Side-chain replacements in an antibody Fv directed at a ferric uptake regulator family protein

The target is a ferric uptake regulator family protein from Butyrivibrio.

Target sequence: MSNEFVISLLKDKGFRITKQRKLIIDIILSSDGASCKEIYHKVSAKDKTVGSATVYRMIRLLEDIGVLKHVDMIALQGR

Starting Fv, numbered sequentially along each chain: VH: EVQLVESGGGLVQPGGSLRLSCAASGFTFSLFNMNWVRQAPGKGLEWVGQIKTKLNSYTTHYAESVKGRFTISRDDSKNSLYLQMNSLKTEDTAVYYCARLPFGGTLVDYWGQGTTVTVSS VL: DIVMTQTPLSLSVTPGQPASISCKSSQSFLENYSWLFINWVLQKPGQSPQRLIYEASNRDSGVPDRFSGSGSGTDFTLKISRVEAEDVGVYYCMQSFKTPTFGQGTKLEIK

Here is the predicted structure of the unmutated complex.
């Protein structure tokens, strides 16, 4: 599933896509099999201003819309 | 403007069946998981079940109290959510709400006005 | 399943006085970020439910600032600093992390 598709889907659902949200999405979609904690560490390494709550919010959102299968460990839907 | 409108409620005898419908408008229905929530007279809210989107293969989940008797379905081309209720019990008497329940803080919840189901002999 | 337990189940409050409602979850989830998925819902008499608070402490648009939410782990609280007549109804906490579950509800009445 491409980053562009996910961003378009989120915009269609009414979400604003900030630079921080785009960074988080990009890292999640490139990190199949990673834990939520691992995702946070990767994001924090690139942008220290991003808090863990913001990352976990995005992970849960992507699970809700069907991009991810599970929130405890990244599992991408329909590769 | 978002609207969720339930219909199909009524009086039915124990052991009977009833099908509820929910018509959605004002948002892209196919992109959202949808829920049924009920409220027995004088009681609190009870989640009944959820159906996920096509991307999640329309997976359904049910409260234990209704599992095996109730079936949730959706028709994305009609922006419609359904609840098929079989083997009804007096305990199923309630107002049934169609709801888009968010998880996490960025989406607004939406609730319908409810439709009343009365299971009585 | 995550069980949400509210106390008290009923409040009778003199107008202008504070009110406090407790909600406890049977377990924490998401590495102590349970608060991300805690909502408070109000059902006013004769109306459909509607959300007041999301992420444990954030007020929805149009919710007066006399409402405040707090908590973490398994313990969450809704406070009304000065109860008004329009605040009557039933307050539910709910979690939306997995299959949604609601507390039993707390009925608020004016004394």
């Amino acid at each position: 599933m491409s980053n562009e598709f996910v961003i378009s889907l989120l915009k269609d659902k009414g979400f604003r896509i900030t630079k921080q949200r785009k960074l988080i999405i990009d890292i999640i979609l490139s990190s199949d099999g990673a834990s939520c904690k691992e995702i946070y560490h990767k994001v924090s390494a690139k942008d220290k201003t991003v808090g863990s709550a913001t990352v976990y919010r995005m992970i849960r959102l992507l699970e809700d819309i069907g991009v991810l299968k599970h929130v405890d460990m990244i599992a991408l839907q329909g590769r | 403007e978002v609207q969720l409108v339930e219909s199909g409620g009524g009086l039915v005898q124990p052991g009977g069946s009833l099908r509820l419908s929910c018509a959605a408008s004002g948002f892209t229905f196919s992109l959202f998981n949808m829920n049924w929530v009920r409220q027995a007279p004088g009681k609190g809210l009870e989640w009944v079940g959820q159906i996920k989107t096509k991307l999640n293969s329309y997976t359904t989940h049910y409260a234990e109290s209704v599992k095996g008797r109730f079936t949730i379905s959706r028709d994305d081309s009609k922006n419609s959510l359904y609840l098929q209720m079989n083997s009804l019990k007096t305990e199923d008497t309630a107002v049934y709400y169609c709801a888009r329940l968010p998880f996490g803080g960025t989406l607004v919840d939406y609730w319908g006005q409810g439709t009343t189901v009365t299971v009585s002999s | 399943d995550i069980v949400m337990t509210q106390t008290p189940l009923s409040l009778s409050v003199t107008p202008g006085q504070p009110a406090s409602i407790s909600c406890k979850s049977s377990q924490s989830f998401l590495e102590n970020y349970s608060w991300l998925f805690i909502n408070w819902v109000l059902q006013k008499p004769g109306q459909s439910p509607q959300r007041l608070i999301y992420e444990a402490s954030n007020r929805d648009s149009g919710v007066p600032d006399r409402f405040s939410g707090s908590g973490s782990g398994t313990d969450f609280t809704l406070k009304i600093s000065r109860v008004e007549a329009e605040d009557v109804g039933v307050y539910y906490c709910m979690q939306s992390f997995k299959t949604p579950t609601f507390g039993q509800g707390t009925k608020l009445e004016i004394k």

All structures and binding effects described here are predicted by computation rather than measured in the laboratory.

Variant 1. The replacement VH L31D alters CDR-H1, where Leu31 lies against target Asp12 and Lys13 and makes a backbone hydrogen bond to the lysine. With this modification, predicted affinity holds steady. Asp31 forms a salt bridge with target Lys13, but VH Phe32 loses that lysine and VH Asn33 loses its hydrogen bonds to target Asp64. The gains and losses may cancel, and the starting Fv remains the parent sequence.

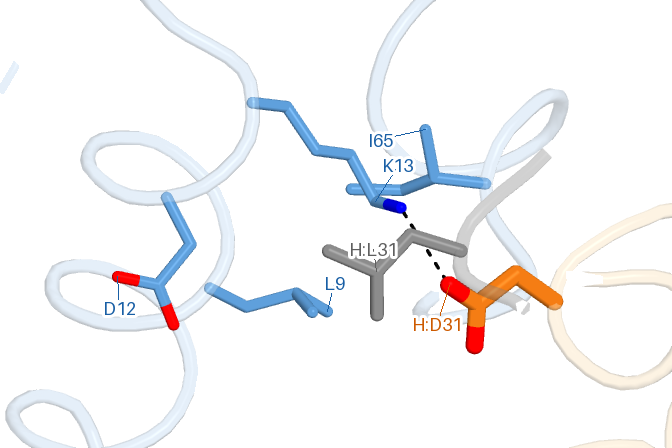
VH L31D, with the old side chain in gray, the new one in orange, and target Leu9, Asp12, Lys13 and Ile65 in blue. Throughout, dashed lines are the polar contacts of just the one model drawn; only those that persist from model to model count as bonds in the text.

Variant 2. VH K52N/T53I changes adjacent CDR-H2 residues: Lys52, which forms a salt bridge with target Glu63, and Thr53, which only grazes target Ile65. What the pair does is reduce predicted binding. The variant cannot be placed reliably on the target, so no contacts explain the loss, and neither replacement can be singled out. The parent sequence is kept.

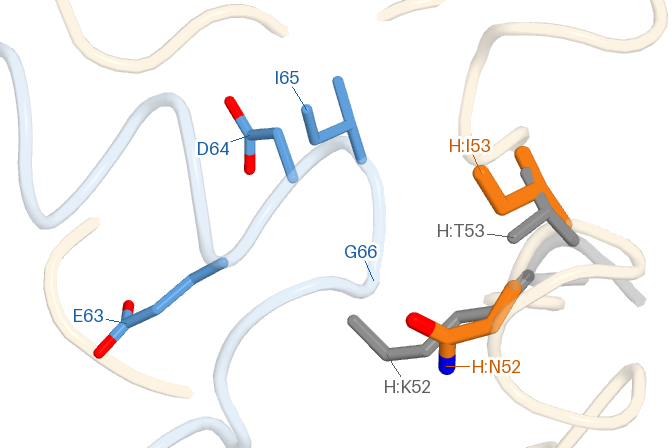
VH K52N/T53I with target Glu63, Asp64, Ile65 and Gly66.

Variant 3. In CDR-H1, VH N33H replaces an asparagine that hydrogen bonds to both the backbone and the side chain of target Asp64. For this replacement, the model expects binding to rise sharply. His33 keeps the same bonds, and VL Phe97 gains packing against target Arg60, while polar contacts elsewhere disappear, including the salt bridge from VH Lys52 to target Glu63. The imidazole ring may fit better beside target Asp64, although the contacts do not explain so large a gain. This variant becomes the parent sequence.

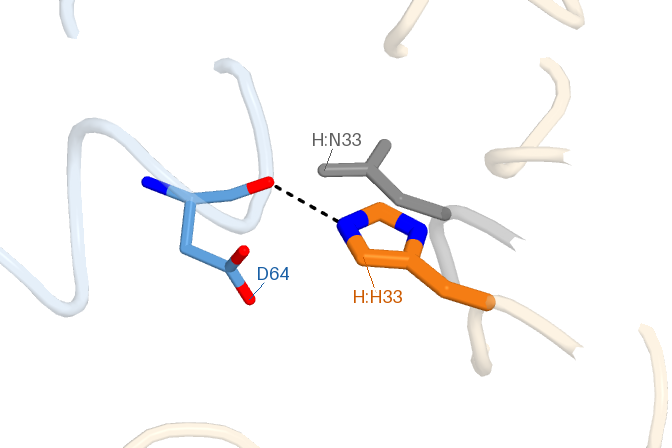
VH N33H with target Asp64.

Variant 4. VH T106I replaces a CDR-H3 threonine that makes only marginal contact with target Phe15. Through this change, the modelled affinity falls. Ile106 packs against target Phe15 and Leu61, so the added hydrophobic contact does not account for the result. The larger side chain or the missing hydroxyl may disturb the loop, and Thr106 is retained.

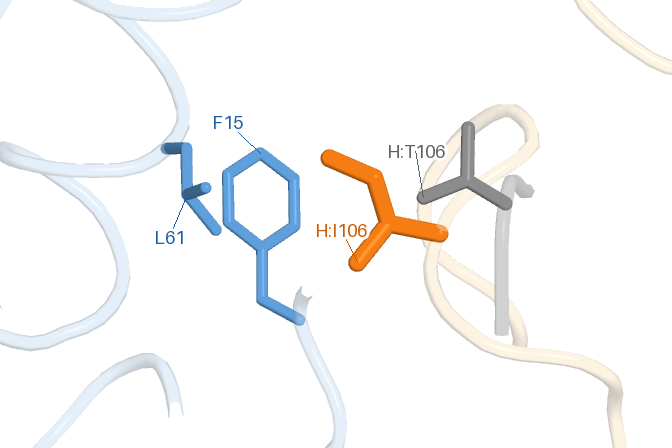
VH T106I with target Phe15 and Leu61.

Variant 5. VH F32L removes the CDR-H1 aromatic ring that rests against target Lys13. Its effect is to weaken predicted binding greatly. Leu32 scarcely reaches target Lys13 or Asp64, and the Fv shifts position. VH Leu31 loses its backbone hydrogen bond to target Lys13, and VH Phe103 leaves target Arg60. The flat ring probably supports the surrounding loops as well as the lysine, and the parent sequence keeps it.

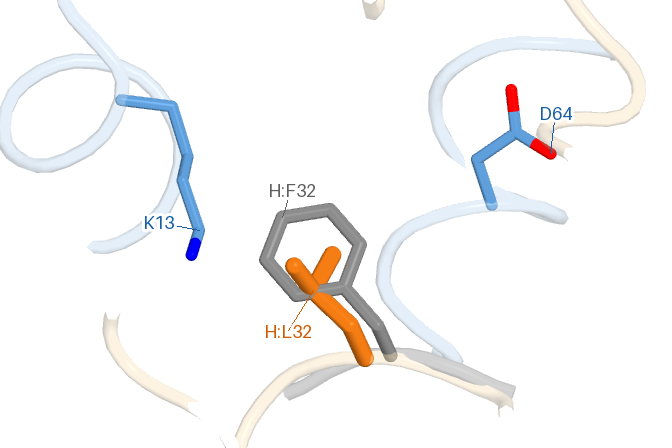
VH F32L with target Lys13 and Asp64, the parent Fv superimposed on the variant's pose.

Variant 6. VH F32Y/VL Y33H alters an aromatic residue in each chain. VH Phe32 contacts target Lys13, while VL Tyr33 in CDR-L1 hydrogen bonds to target Ser52 and lies against Ala53 and Tyr56. For this pair, the model expects binding to fall steeply. No dependable bound arrangement emerges, which leaves the cause and the share of each replacement unresolved. Neither is carried forward.

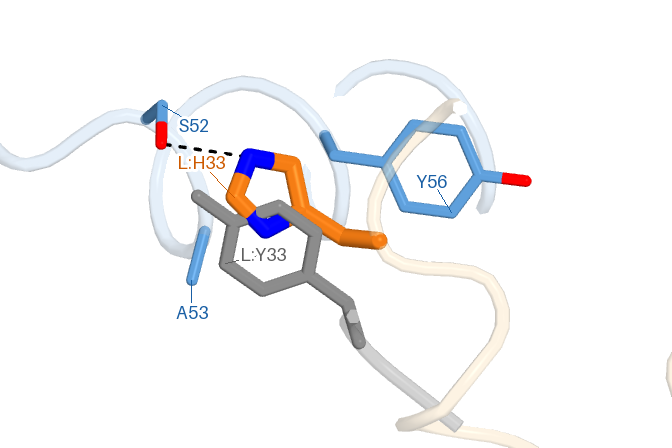
VL Y33H with target Ser52, Ala53 and Tyr56.

Variant 7. VL F37D puts a carboxylate in place of the CDR-L1 ring that packs against target Arg60. When the Fv is modified in this way, its predicted affinity falls. Asp37 forms a salt bridge with that arginine, but VL Phe97 loses its backbone hydrogen bond to it. The charge pair probably fails to repay the lost packing and the cost of stripping water from a carboxylate. The parent sequence stands.

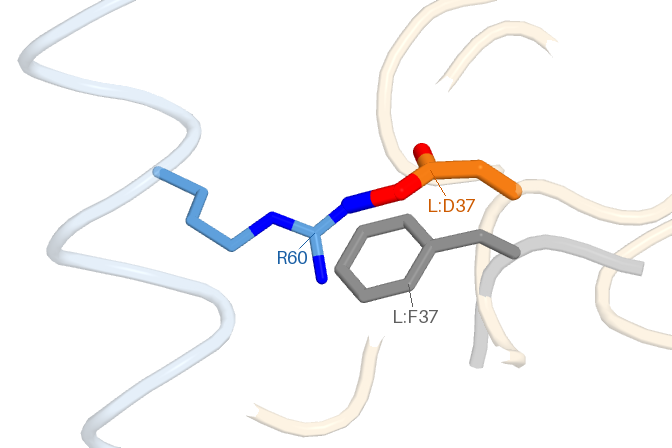
VL F37D with target Arg60.

Variant 8. VH L55H/VL Y33V changes a CDR-H2 leucine that touches target Met1, together with the tyrosine that engages target Ser52, Ala53 and Tyr56. What the combination does is reduce computed binding substantially. VH His55 only brushes target Phe5 and Ile65, and VL Val33 keeps the packing but cannot hydrogen bond to target Ser52. The Fv moves, and VH Phe103 loses target Leu61 and Asp64. Poorer anchoring at either site could be responsible, and both replacements are dropped.

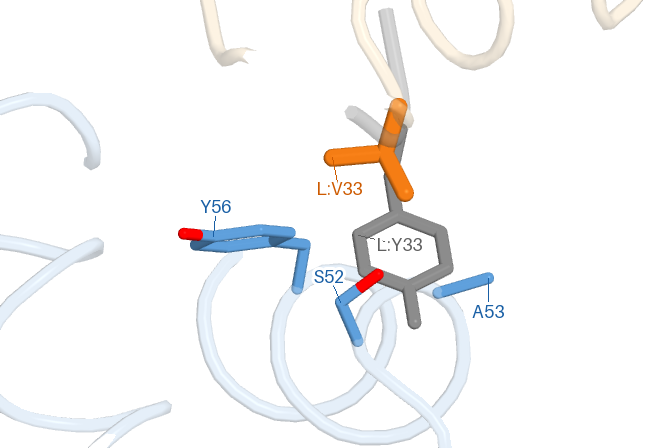
VL Y33V with target Ser52, Ala53 and Tyr56, the parent Fv superimposed on the variant's pose.

Variant 9. VH L55Y changes only the leucine that contacts target Met1. Here the model expects binding to rise. Tyr55 keeps that contact and extends to target Phe5 and Leu9, which suggests that its ring covers more of this hydrophobic patch near the N terminus. Elsewhere, VL Ser96 regains a backbone hydrogen bond to target Arg60, and VH Phe103 trades target Asp64 for Arg57. The parent sequence now carries VH N33H/L55Y.

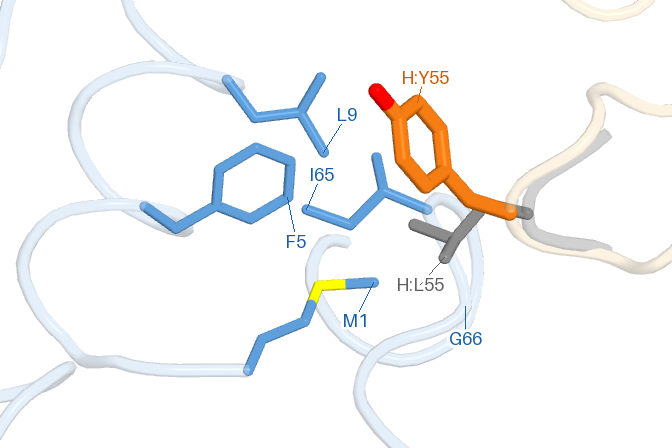
VH L55Y with target Met1, Phe5, Leu9, Ile65 and Gly66.

Variant 10. VH F32V substitutes a short, branched side chain for the ring beside target Lys13. With this modification, predicted affinity falls sharply. The model finds no reliable placement for the Fv, so the new contacts are unknown. Taken with the leucine variant, the result suggests that hydrophobicity cannot stand in for the ring's size and shape. Phe32 stays.

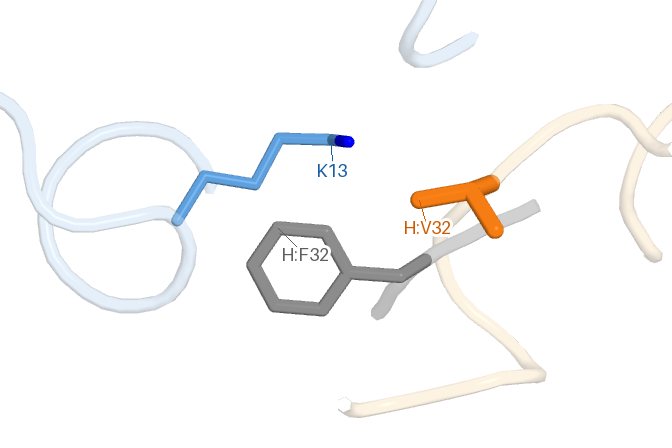
VH F32V with target Lys13.

Variant 11. VH Y55I/VL Y33F replaces the VH tyrosine covering target Met1, Phe5 and Leu9 and the VL tyrosine bonded to target Ser52. The net effect is to reduce predicted binding. VH Ile55 contacts target Leu9 and Gly66, while VL Phe33 still packs against target Ser52, Ala53 and Tyr56 without the hydrogen bond. Reduced coverage of the hydrophobic patch, the missing hydroxyl or both may contribute. The parent sequence is unchanged.

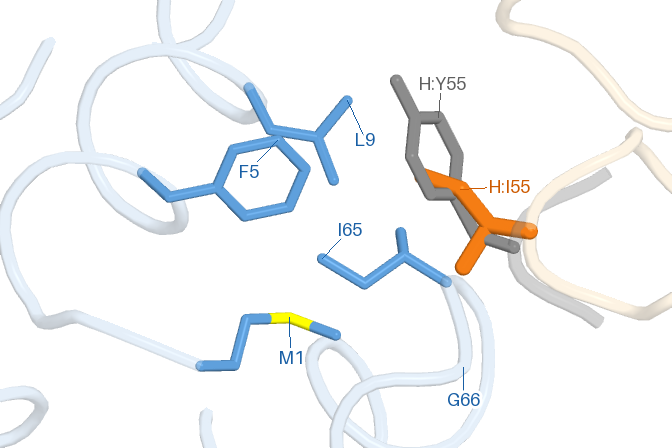
VH Y55I with target Met1, Phe5, Leu9, Ile65 and Gly66.

Variant 12. VH L31Y enlarges the residue that sits against target Asp12 and Lys13. For this replacement, binding is expected to fall by a wide margin. Tyr31 preserves the leucine's contacts, including the backbone hydrogen bond, but VH Phe32 loses target Lys13 and VH Tyr55 loses target Met1 and Phe5. The bulky ring appears to fit at its neighbors' expense, and it is not adopted.

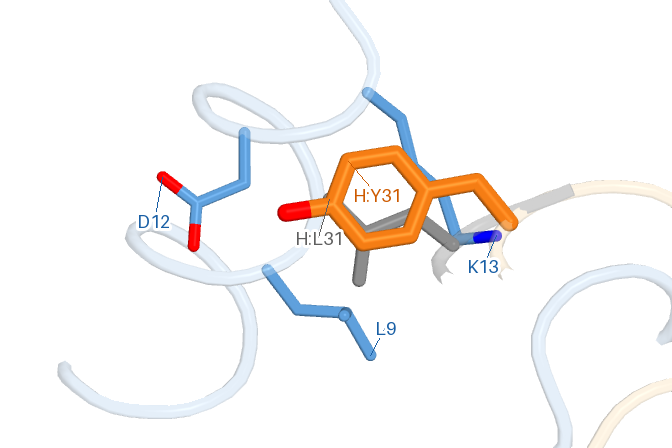
VH L31Y with target Leu9, Asp12 and Lys13.

Variant 13. VH L31T exchanges the same leucine, beside target Asp12 and Lys13, for a smaller polar residue. Through this change, the modelled affinity drops steeply. The bound arrangement is too uncertain for contacts to be assigned. Threonine may offer neither the packing of leucine nor the compensating salt bridge of aspartate. The parent sequence keeps Leu31.

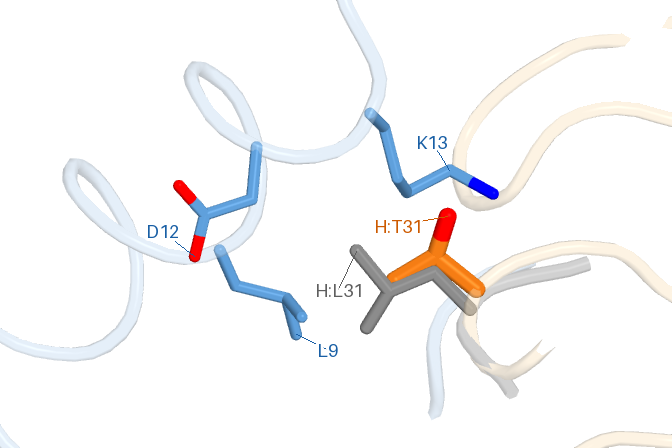
VH L31T with target Leu9, Asp12 and Lys13, the variant superimposed on the parent's pose.

Variant 14. VH F103W enlarges the CDR-H3 ring that lies across target Arg57, Arg60 and Leu61. What this does is lower predicted binding. Trp103 contacts target Arg60 and Asp64 but no longer Arg57 or Leu61, and VH Tyr55 loses target Met1. The indole is probably too large to sit against this helix as the phenyl ring does, and Phe103 is retained.

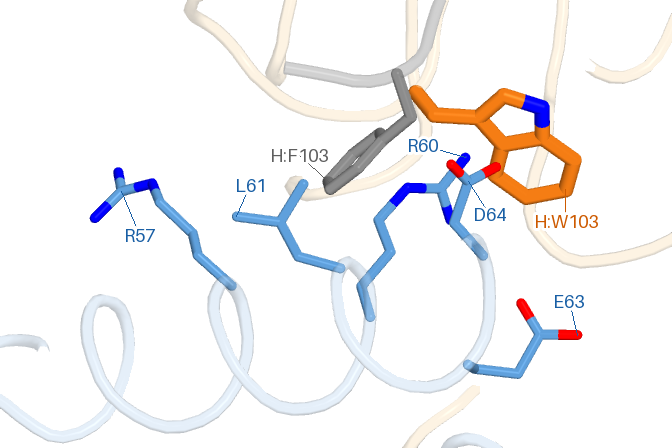
VH F103W with target Arg57, Arg60, Leu61, Glu63 and Asp64.

Variant 15. VL F97Y adds a hydroxyl to a CDR-L3 residue that touches target Val71 and hydrogen bonds through its backbone to target Arg60. The model expects binding to fall. Tyr97 makes only glancing contact with the arginine, and in CDR-L1, VL Leu30 and Trp35 also lose packing on the target. Accommodating the hydroxyl may displace the ring and the neighboring loop. The replacement is not kept.

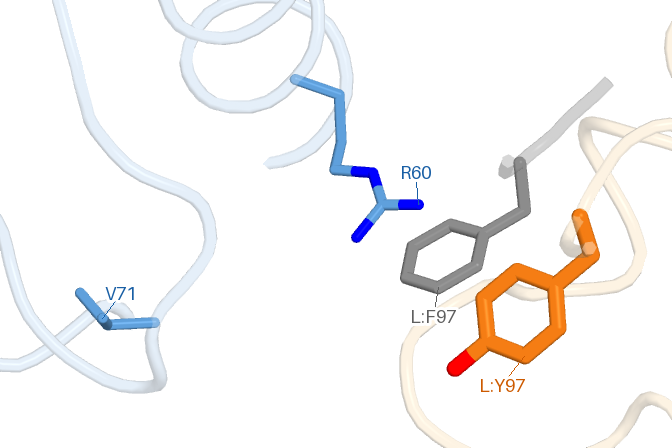
VL F97Y with target Arg60 and Val71.

Variant 16. VH T53Y/Y55L changes Thr53, which has no consistent target contact, and restores leucine where Tyr55 covers target Met1, Phe5 and Leu9. With CDR-H2 modified in this way, predicted affinity rises. Tyr53 packs against target Lys13 and Ile65 and hydrogen bonds to the Ile65 backbone, while Leu55 contacts target Met1 and Gly66. The sequence differs from variant 3 only by T53Y, yet it surpasses variant 9, so the contacts of Tyr53 are the likely source of the gain. It becomes the parent sequence.

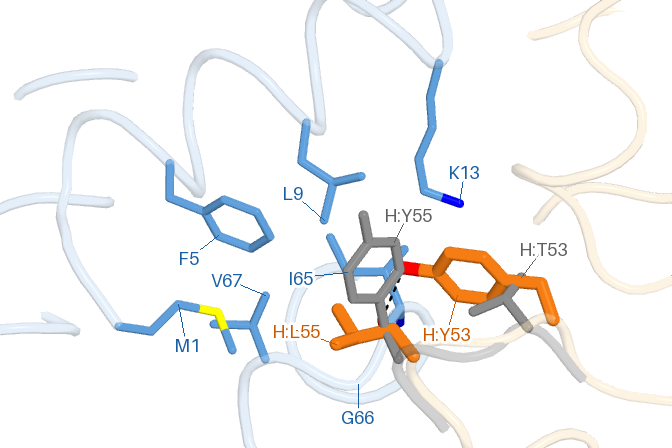
VH T53Y/Y55L with target Met1, Phe5, Leu9, Lys13, Ile65 and Gly66.

Variant 17. VH F32Y/VL L30S alters the ring against target Lys13 and a CDR-L1 leucine that now contacts target Met73. Together, the replacements greatly reduce predicted binding. VH Tyr32 hardly meets target Lys13, and VL Ser30 only skims target Tyr56. The Fv shifts, and VH Leu31 and Tyr53 both lose their packing against the lysine. Disruption there is a plausible cause, although the two replacements are not separated, and neither is kept.

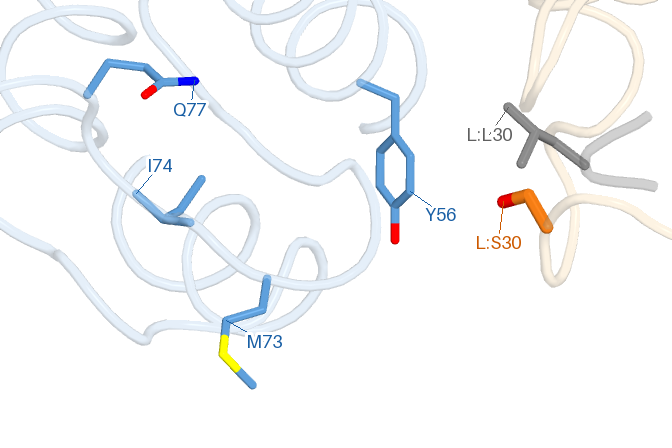
VL L30S with target Tyr56, Met73, Ile74 and Gln77.

The best design is variant 16, which carries VH N33H/T53Y and an unchanged VL. It is predicted to bind far better than the starting Fv, and its interface is modelled with confidence.

Final sequence: VH: EVQLVESGGGLVQPGGSLRLSCAASGFTFSLFHMNWVRQAPGKGLEWVGQIKYKLNSYTTHYAESVKGRFTISRDDSKNSLYLQMNSLKTEDTAVYYCARLPFGGTLVDYWGQGTTVTVSS VL: DIVMTQTPLSLSVTPGQPASISCKSSQSFLENYSWLFINWVLQKPGQSPQRLIYEASNRDSGVPDRFSGSGSGTDFTLKISRVEAEDVGVYYCMQSFKTPTFGQGTKLEIK

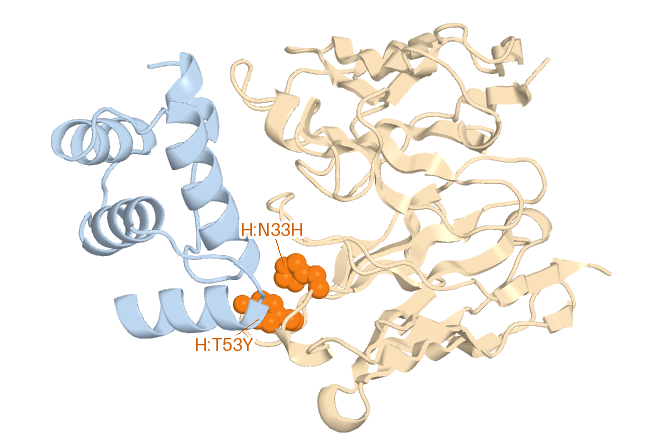
The final complex, with the target in pale blue, the Fv in pale orange, and the side chains that differ from the start as orange spheres.

The predictions favor a binder that surrounds target Lys13 and follows the helical surface from Ser52 to Ile65. Around the lysine, they favor leucine at VH 31, phenylalanine at VH 32 and a tyrosine at VH 53 that also reaches the backbone of target Ile65. Histidine at VH 33, bonded to target Asp64, gives the largest predicted gain. VH 55 suits a side chain that can pack against target Met1, with tyrosine preferred alongside VH Thr53 and leucine serving alongside VH Tyr53.

Along the helix, the favored design places phenylalanines at VH 103, VL 37 and VL 97 around target Arg60. VL Glu55 pairs with target Arg57, and VL Tyr33 supplies both packing and a hydrogen bond at target Ser52, although neither position is varied alone.

The predictions disfavor leucine or valine at VH 32, tyrosine or threonine at VH 31, added bulk at VH 103, VH 106 or VL 97, and a carboxylate in place of the ring at VL 37. A new salt bridge or hydrophobic contact does not by itself improve predicted binding, and each must be weighed against what the rest of the interface loses.